User: What is the target?

Advisor: It is a phosphotyrosine protein phosphatase I domain-containing protein from Bacillaceae, possibly just one domain of it.

User: Here is the target sequence: MNVLFICTGNTCRSPMAEAILREKGKGRFHVKSAGVFAGNGAVMSSNATQALSERKIKENHQSQGVSDYLIEWADLILTMTENHKHALVGRWPDAVNKTYTLKEYVMDDEDLKKIEEIYELYTEIEMLKLQYMSKDHNSEDVKKEFEKEVRPLVEKRMKLENSVPSLDISDPFGGPLHLYQETRDEIEALIEKLVKKDDRTKE

And the starting minibinder: MSIIEFFLENRDAVKKVQRRSAPNLFSEIVELLDEIRNTEDEEEREELEEKLEKYLRAFLKLIRRVKEEER

This is the structural model for those sequences.
């Protein structure tokens, strides 16, 4: 399985995820990483390298931007944040079916159902926008009617959003080593769930 | 059938597609529809329409796949 990890600069979070999955994946994954705002050829940050070396993981990494080749190569695209997912799908909409945040991809069924309900509420709100666009959307009466109808959907969505954990992996960039160690530990736990998820689908 | 009418008539399929991804692709389509109707410059409108076509093509493939899975 070809897995592509995505972050912003491809020098911290996504290279750590790449290295950890390559180490723990038991030869079942071909792994690459890239950044939505990355230059080519930058090395991994020294704190990320240090955090990996504490797990006896060495990675010769050179940063790269996301490209058509990488999108086509990937069977699965795992982003560090929802904003990374948004940016990637906006530029490569055909990749939407294989792009997830790492957290949502390994999330348990209970939390996943809440996330799916949040996504459905976003869709219902957009459907109301379409319905009111087919009317005179510049009319103050139509705008008031729209706002009255959308309010309970927005309130329900916000309540659900407050009840689920963030789908984002914190950015340690510019911080001290212990932030990189915390990010490494979070990524490591998620990668272990990813490897277990793959074991179940093989059987 | 207009694009708007198509989505309104296929609400359940749109919801199923959006469960797997953040609602960003559908939201981009809705935003583009609004931008296009408010854009007077012909060259700018054509650029927006090309972007919309790309997103629609990808999204409609997902709609078709969801409908086929229910048969």

Where do they meet?

Advisor: The binder's three helices lie against a mostly helical surface, around target residues Lys85 to Asn97 and Glu116 to His137. The binder has 71 residues, so any higher number belongs to the target, and all mutations are in the binder. Every structure and binding effect here is computed, not measured.

User: What does N24I/D34W do? Asn24 touches His86, and Asp34 touches Met133.

Advisor: It comes out ahead in the prediction and becomes the best design so far. Ile24 reaches Lys85, His86 and Val89, while Trp34 covers Tyr132 and Met133. Burying more nonpolar surface probably helps, though either mutation could be responsible.

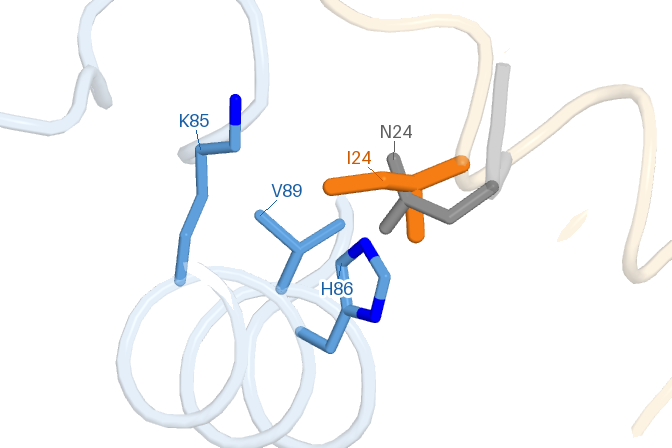
N24I beside Lys85, His86 and Val89, with the old side chain gray, the new one orange and target residues blue. These views use one predicted model apiece and draw its polar contacts as dashes; the discussion ignores those that don't recur across predictions.

User: And I4M/L33R on top of that? Ile4 rests on Leu130 and Met133, which Leu33 only grazes.

Advisor: The prediction puts it far behind. Met4 keeps only Leu130, Arg33 skims Met133, and Ser27 loses its hydrogen bond to Glu126. A charge may be unwelcome beside this greasy patch.

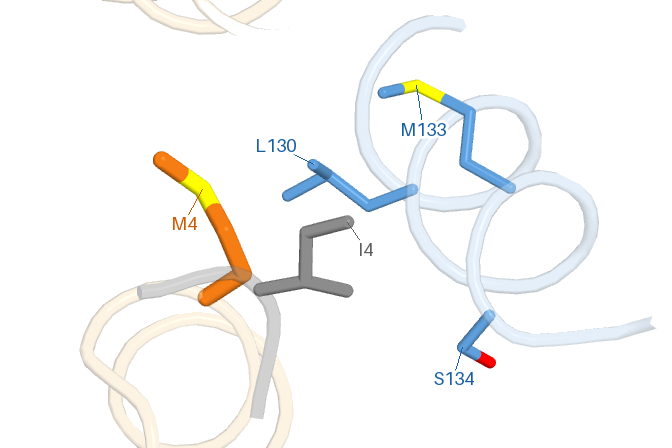
I4M with Leu130, Met133 and Ser134.

User: What about A22V/L25M? Ala22 sits against Tyr119, and Leu25 against Pro93 and Val96.

Advisor: This variant comes out behind. Those contacts survive and Val22 adds Lys85, but Tyr55 loses its hydrogen bond to the Gly90 backbone. Extra bulk in the binder's loop may shift the fit.

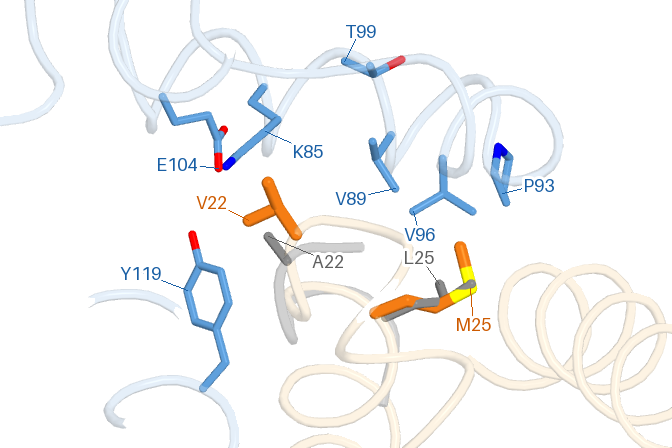
A22V/L25M with Lys85, Pro93, Val96 and Tyr119.

User: In R19M/P23F, Arg19 starts with a salt bridge to Glu120, and Pro23 lies on Tyr119 and Tyr122. How does it fare?

Advisor: It falls behind in the prediction. Phe23 meets the same tyrosines, while Met19 only brushes Tyr119. Losing the charge pair without gaining partners is a plausible cause.

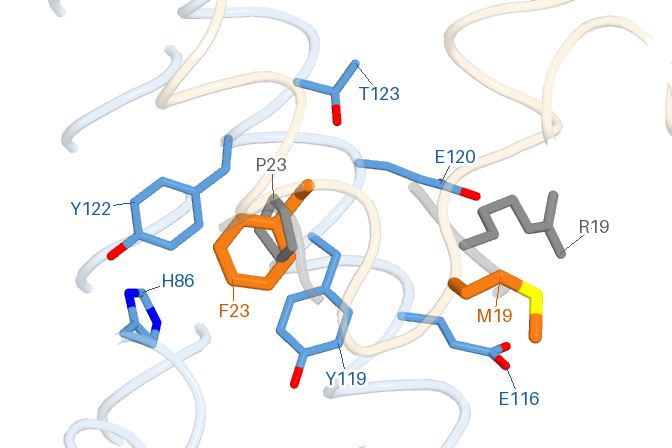
R19M/P23F with Tyr119, Glu120 and Tyr122.

User: And K54Q/L62A? Lys54 hydrogen-bonds to the Arg91 backbone and touches Pro93, while Leu62 touches Asn97.

Advisor: The pair lands behind the best design so far. Gln54 keeps Pro93 without the hydrogen bond, and Ala62 hardly reaches Asn97. Both thin the third helix's contacts, which may explain it.

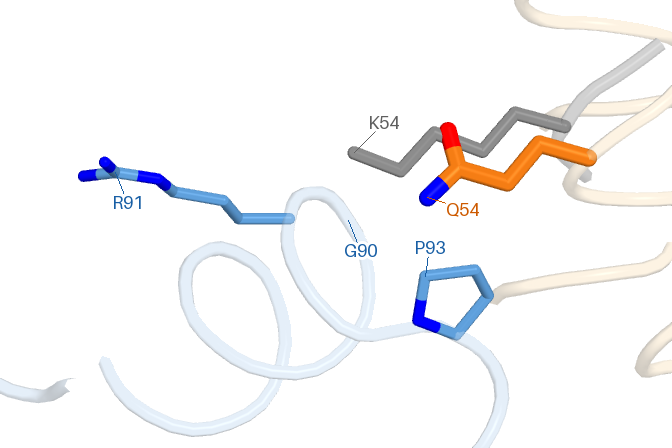
K54Q with Gly90, Arg91 and Pro93.

User: What of L25M/L33F? Leu25 lies on Pro93 and Val96, and Leu33 at the fringe of Leu130 and Met133.

Advisor: It comes out far behind. Met25 keeps its partners and Phe33 settles onto both of its neighbors, but Ile4 loses Met133 and Lys61 its salt bridge with Asp94. The ring may make room at other contacts' expense.

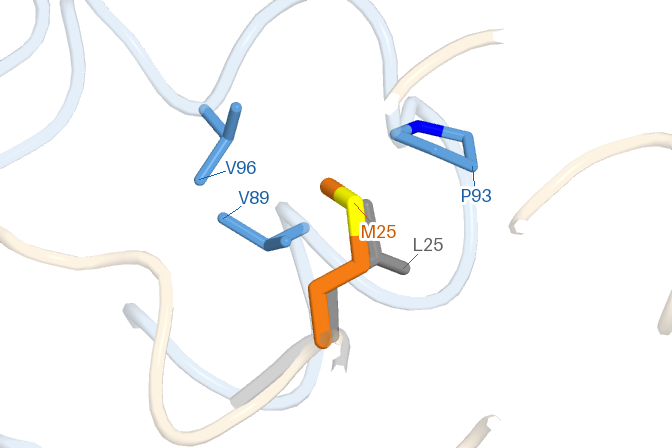
L25M with Val89, Pro93 and Val96.

User: How about L25Y/A58P? Leu25 touches Pro93 and Val96, and Ala58 touches Pro93 and Asp94.

Advisor: The prediction places it behind. Tyr25 meets His86 instead, Pro58 keeps only Pro93, and Ile24 loses Lys85 and Val89. The large ring may displace the binder, and proline tends to disrupt a helix.

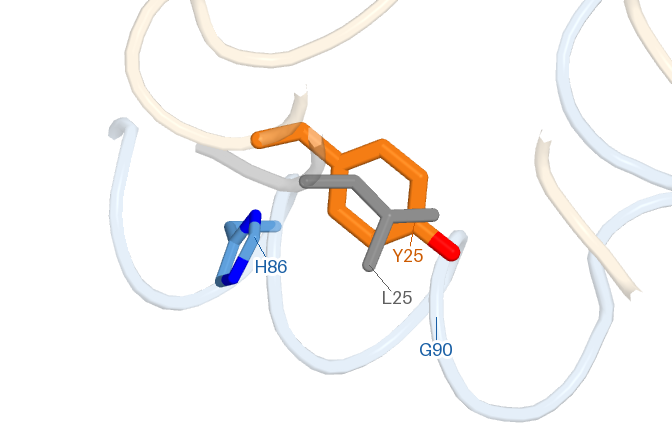
L25Y with His86 and Gly90, the old binder laid onto the new pose.

User: And F7H/L33A? Phe7 presses on Leu130, and Leu33 lightly contacts Leu130 and Met133.

Advisor: It ends up far behind, with no reliable placement of the binder, so its contacts cannot be read. Both mutations remove hydrophobic surface, possibly weakening the binder's own core too.

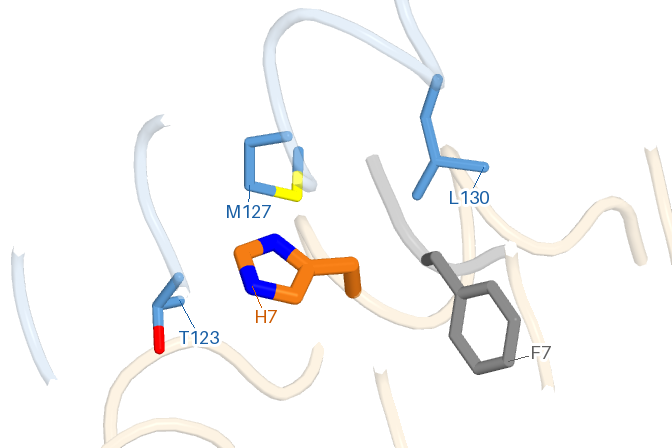
F7H with Thr123, Met127 and Leu130.

User: What does I24V/V30L do? Ile24 covers Lys85, His86 and Val89, and Val30 covers Glu126, Lys129 and Leu130.

Advisor: This one trails by a wide margin in the prediction. Val24 loses Lys85 and Leu30 loses Lys129, although new contacts appear elsewhere. Shape may matter as much as hydrophobicity here, but the contacts hardly explain so large a drop.

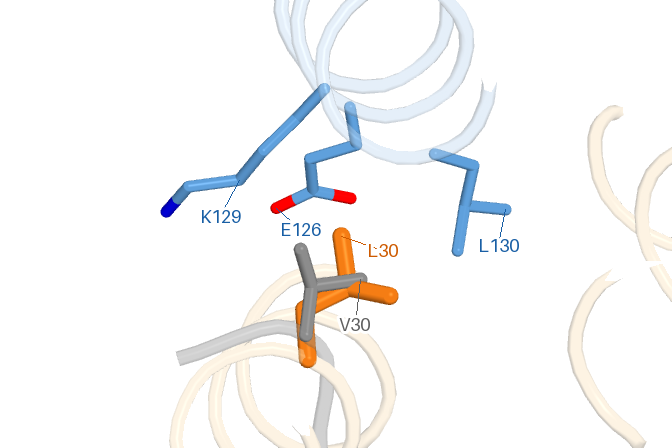
V30L with Glu126, Lys129 and Leu130.

User: And S21Y/S27I? Ser21 touches Val96, and Ser27 hydrogen-bonds to Glu126.

Advisor: It comes out ahead, so both mutations are carried forward. Tyr21 lies against Asn97, and Ile27 against Tyr122 and Glu126, while Lys15 forms a salt bridge with Glu124. Broader packing seems to outweigh the lost hydrogen bond.

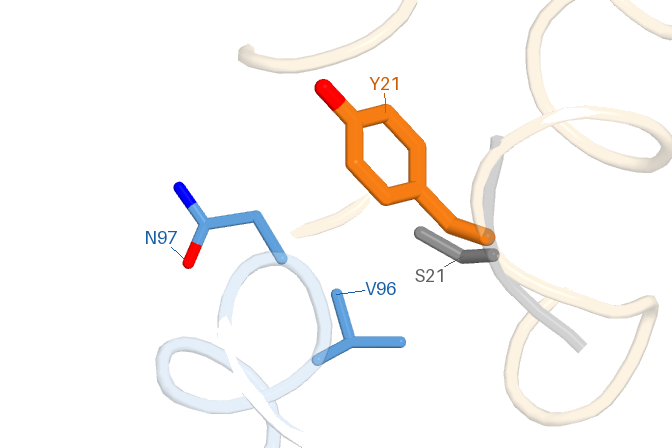
S21Y with Val96 and Asn97.

User: What about I4Y/L8F? Ile4 contacts Leu130 and Met133, and Leu8 contacts Gln131.

Advisor: It comes out about level and is not kept. Tyr4 holds the same partners and Phe8 adds Met127 and Leu130, but Lys15 loses its salt bridge and Arg37 its packing on Met133. Gains and losses may cancel.

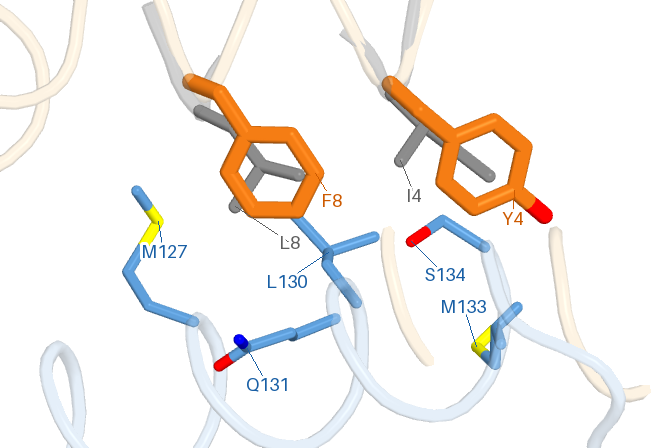
I4Y/L8F with Met127, Leu130, Gln131 and Met133.

User: And V14K/Y21N? Val14 skims Thr123 and Met127, and Tyr21 rests on Asn97.

Advisor: The prediction leaves it far behind. Lys14 meets Met127 and Asn21 hydrogen-bonds to the backbone of Val96 and Thr99, but Ala22 loses Tyr119 and Pro23 loses Tyr122. The new bonds apparently fail to offset lost packing or a charge beside methionine.

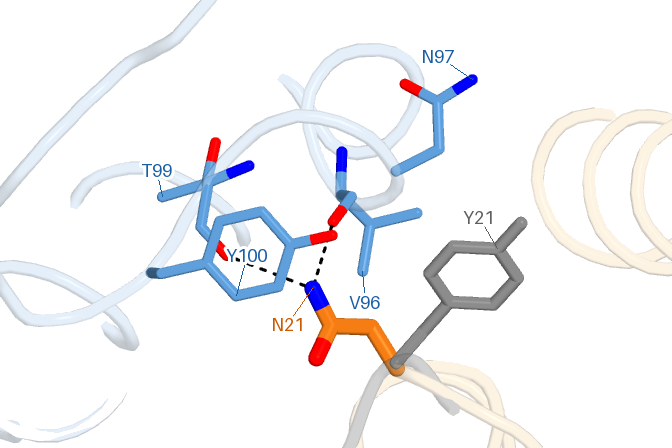
Y21N with Val96, Asn97, Thr99 and Tyr100.

User: How does A22S/L33W do? Ala22 touches Tyr119, and Leu33 just reaches Leu130 and Met133.

Advisor: It comes out behind. Ser22 keeps Tyr119 and Trp33 leans on Met133, while Ile4 loses Met133 and Val30 loses Lys129. As with phenylalanine, a ring at position 33 may crowd its neighbors.

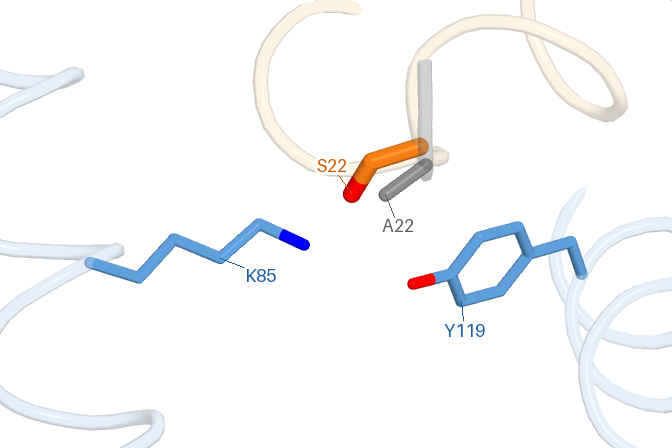
A22S with Lys85 and Tyr119.

User: And I27R/K54W? Ile27 lies on Tyr122 and Glu126, while Lys54 bonds to the Arg91 backbone and touches Pro93.

Advisor: The prediction is essentially unchanged, and the best design so far stays. Arg27 keeps both partners, and Trp54 lies against Arg91 and Pro93. Its broad ring may compensate for the missing hydrogen bond.

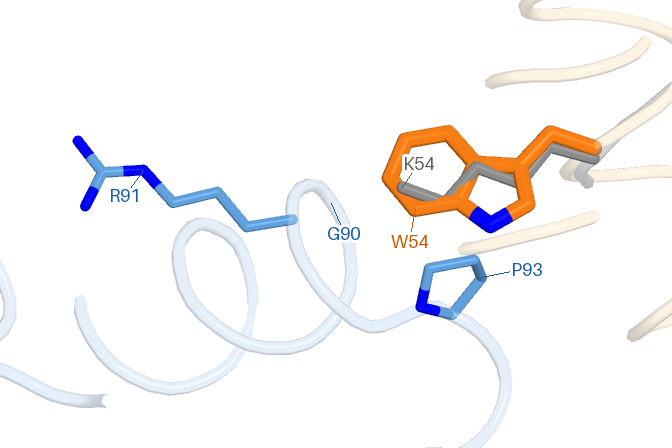
K54W with Gly90, Arg91 and Pro93.

User: What about I27V/K54E, starting from those same contacts?

Advisor: Again it is roughly even and is not kept. Val27 retains only Glu126, and Glu54 only Pro93. Even charge reversal is tolerated in this pairing, suggesting that Lys54's hydrogen bond is dispensable and that L62A may explain the earlier K54Q/L62A result.

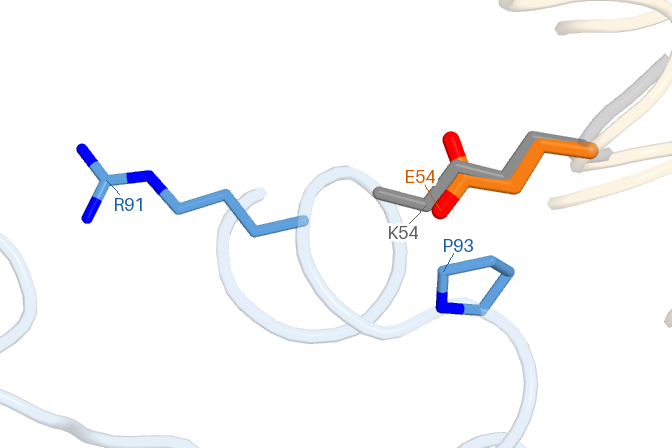
K54E with Arg91 and Pro93.

User: And Q18N/A22G? Gln18 rests on Thr123, and Ala22 on Tyr119.

Advisor: It moves ahead in the prediction and becomes the best design so far. Asn18 hydrogen-bonds to Thr123, while Gly22 scarcely meets Tyr119. The shorter amide may align better, or glycine may relax the loop, enough to offset Ile24 losing Val89 and Lys15 its salt bridge.

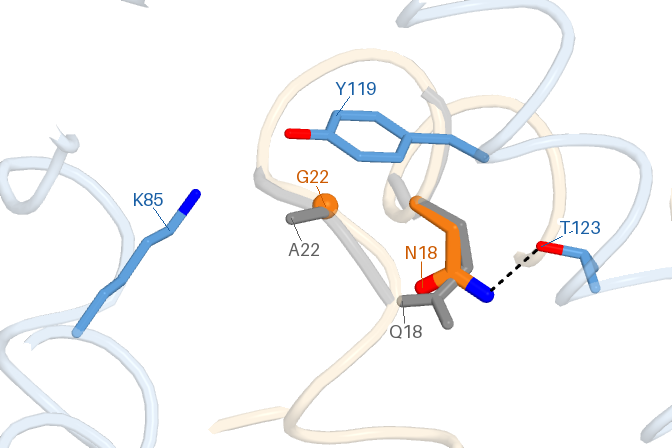
Q18N/A22G with Lys85, Tyr119 and Thr123.

User: What does L33P/Y55W do? Leu33 grazes Leu130 and Met133, while Tyr55 bonds to the Gly90 backbone and touches Pro93.

Advisor: It comes out behind. Trp55 preserves the tyrosine's contacts, but Pro33 has no lasting partner and Arg37 lets go of Met133. Proline probably distorts the second helix.

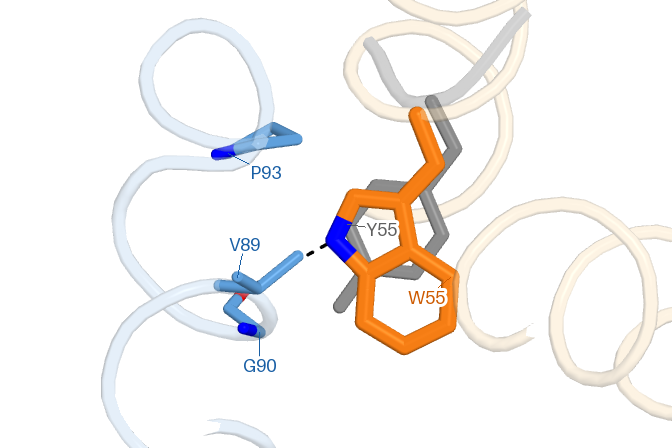
Y55W with Val89, Gly90 and Pro93.

User: And K54H/A58T? Lys54 bonds to the Arg91 backbone, both residues touch Pro93, and Ala58 also meets Asp94.

Advisor: The prediction has it behind. His54 keeps only Pro93. Thr58 adds a hydrogen bond to Asp94, but the salt bridges from Lys61 to Asp94 and Arg19 to Glu116 disappear. Since position 54 tolerates other changes, branched threonine may be the poorer fit.

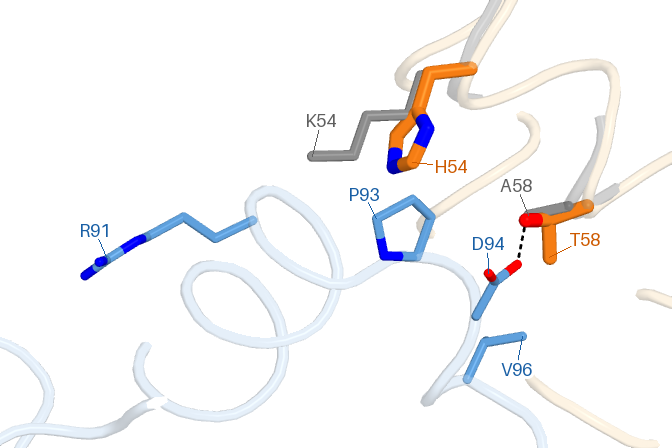
K54H/A58T with Arg91, Pro93, Asp94 and Val96.

User: Which design is best overall?

Advisor: The one carrying Q18N/S21Y/A22G/N24I/S27I/D34W, which comes out far ahead of the start, with a confidently predicted interface: MSIIEFFLENRDAVKKVNRRYGPILFIEIVELLWEIRNTEDEEEREELEEKLEKYLRAFLKLIRRVKEEER

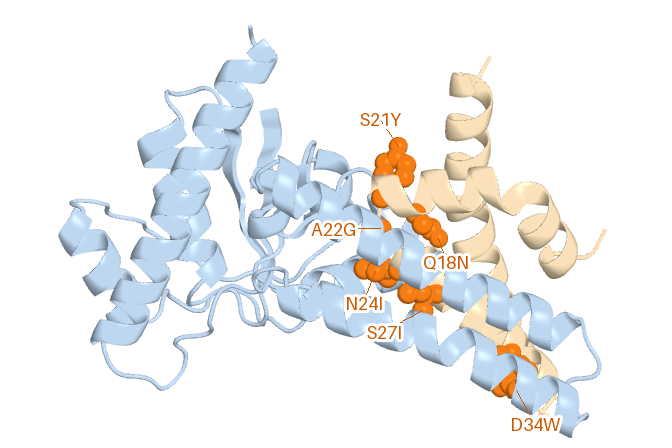
The final complex, with the target pale blue, the binder pale orange and side chains that differ from the start as orange spheres.

User: So what does this target want from a binder?

Advisor: The predictions favor nonpolar cover over its Met127, Leu130, Tyr132 and Met133, supplied by the binder's Ile4, Phe7, Val14, Phe26, Val30 and Trp34. They also favor Ile24 against Lys85 and His86, Leu25 and small Ala58 at Pro93, Leu62 at Val96, and Tyr21 at Asn97, with Pro23 on the target's tyrosines and glycine before it.

Polar contacts complete the modelled interface: Asn18 with Thr123, Arg19 with Glu116 and Glu120, Lys61 with Asp94, and Arg37 and Tyr55 with the target's backbone. Positions 27 and 54 accept varied side chains.

The predictions argue against prolines within helices, larger residues at position 22, charges beside the hydrophobic patch, and replacing Leu25 or Leu33. Leu33 hardly touches the target, yet every variant changing it falls behind, perhaps because it supports the binder's fold. Since mutations always come in pairs, each of these individual preferences remains an inference.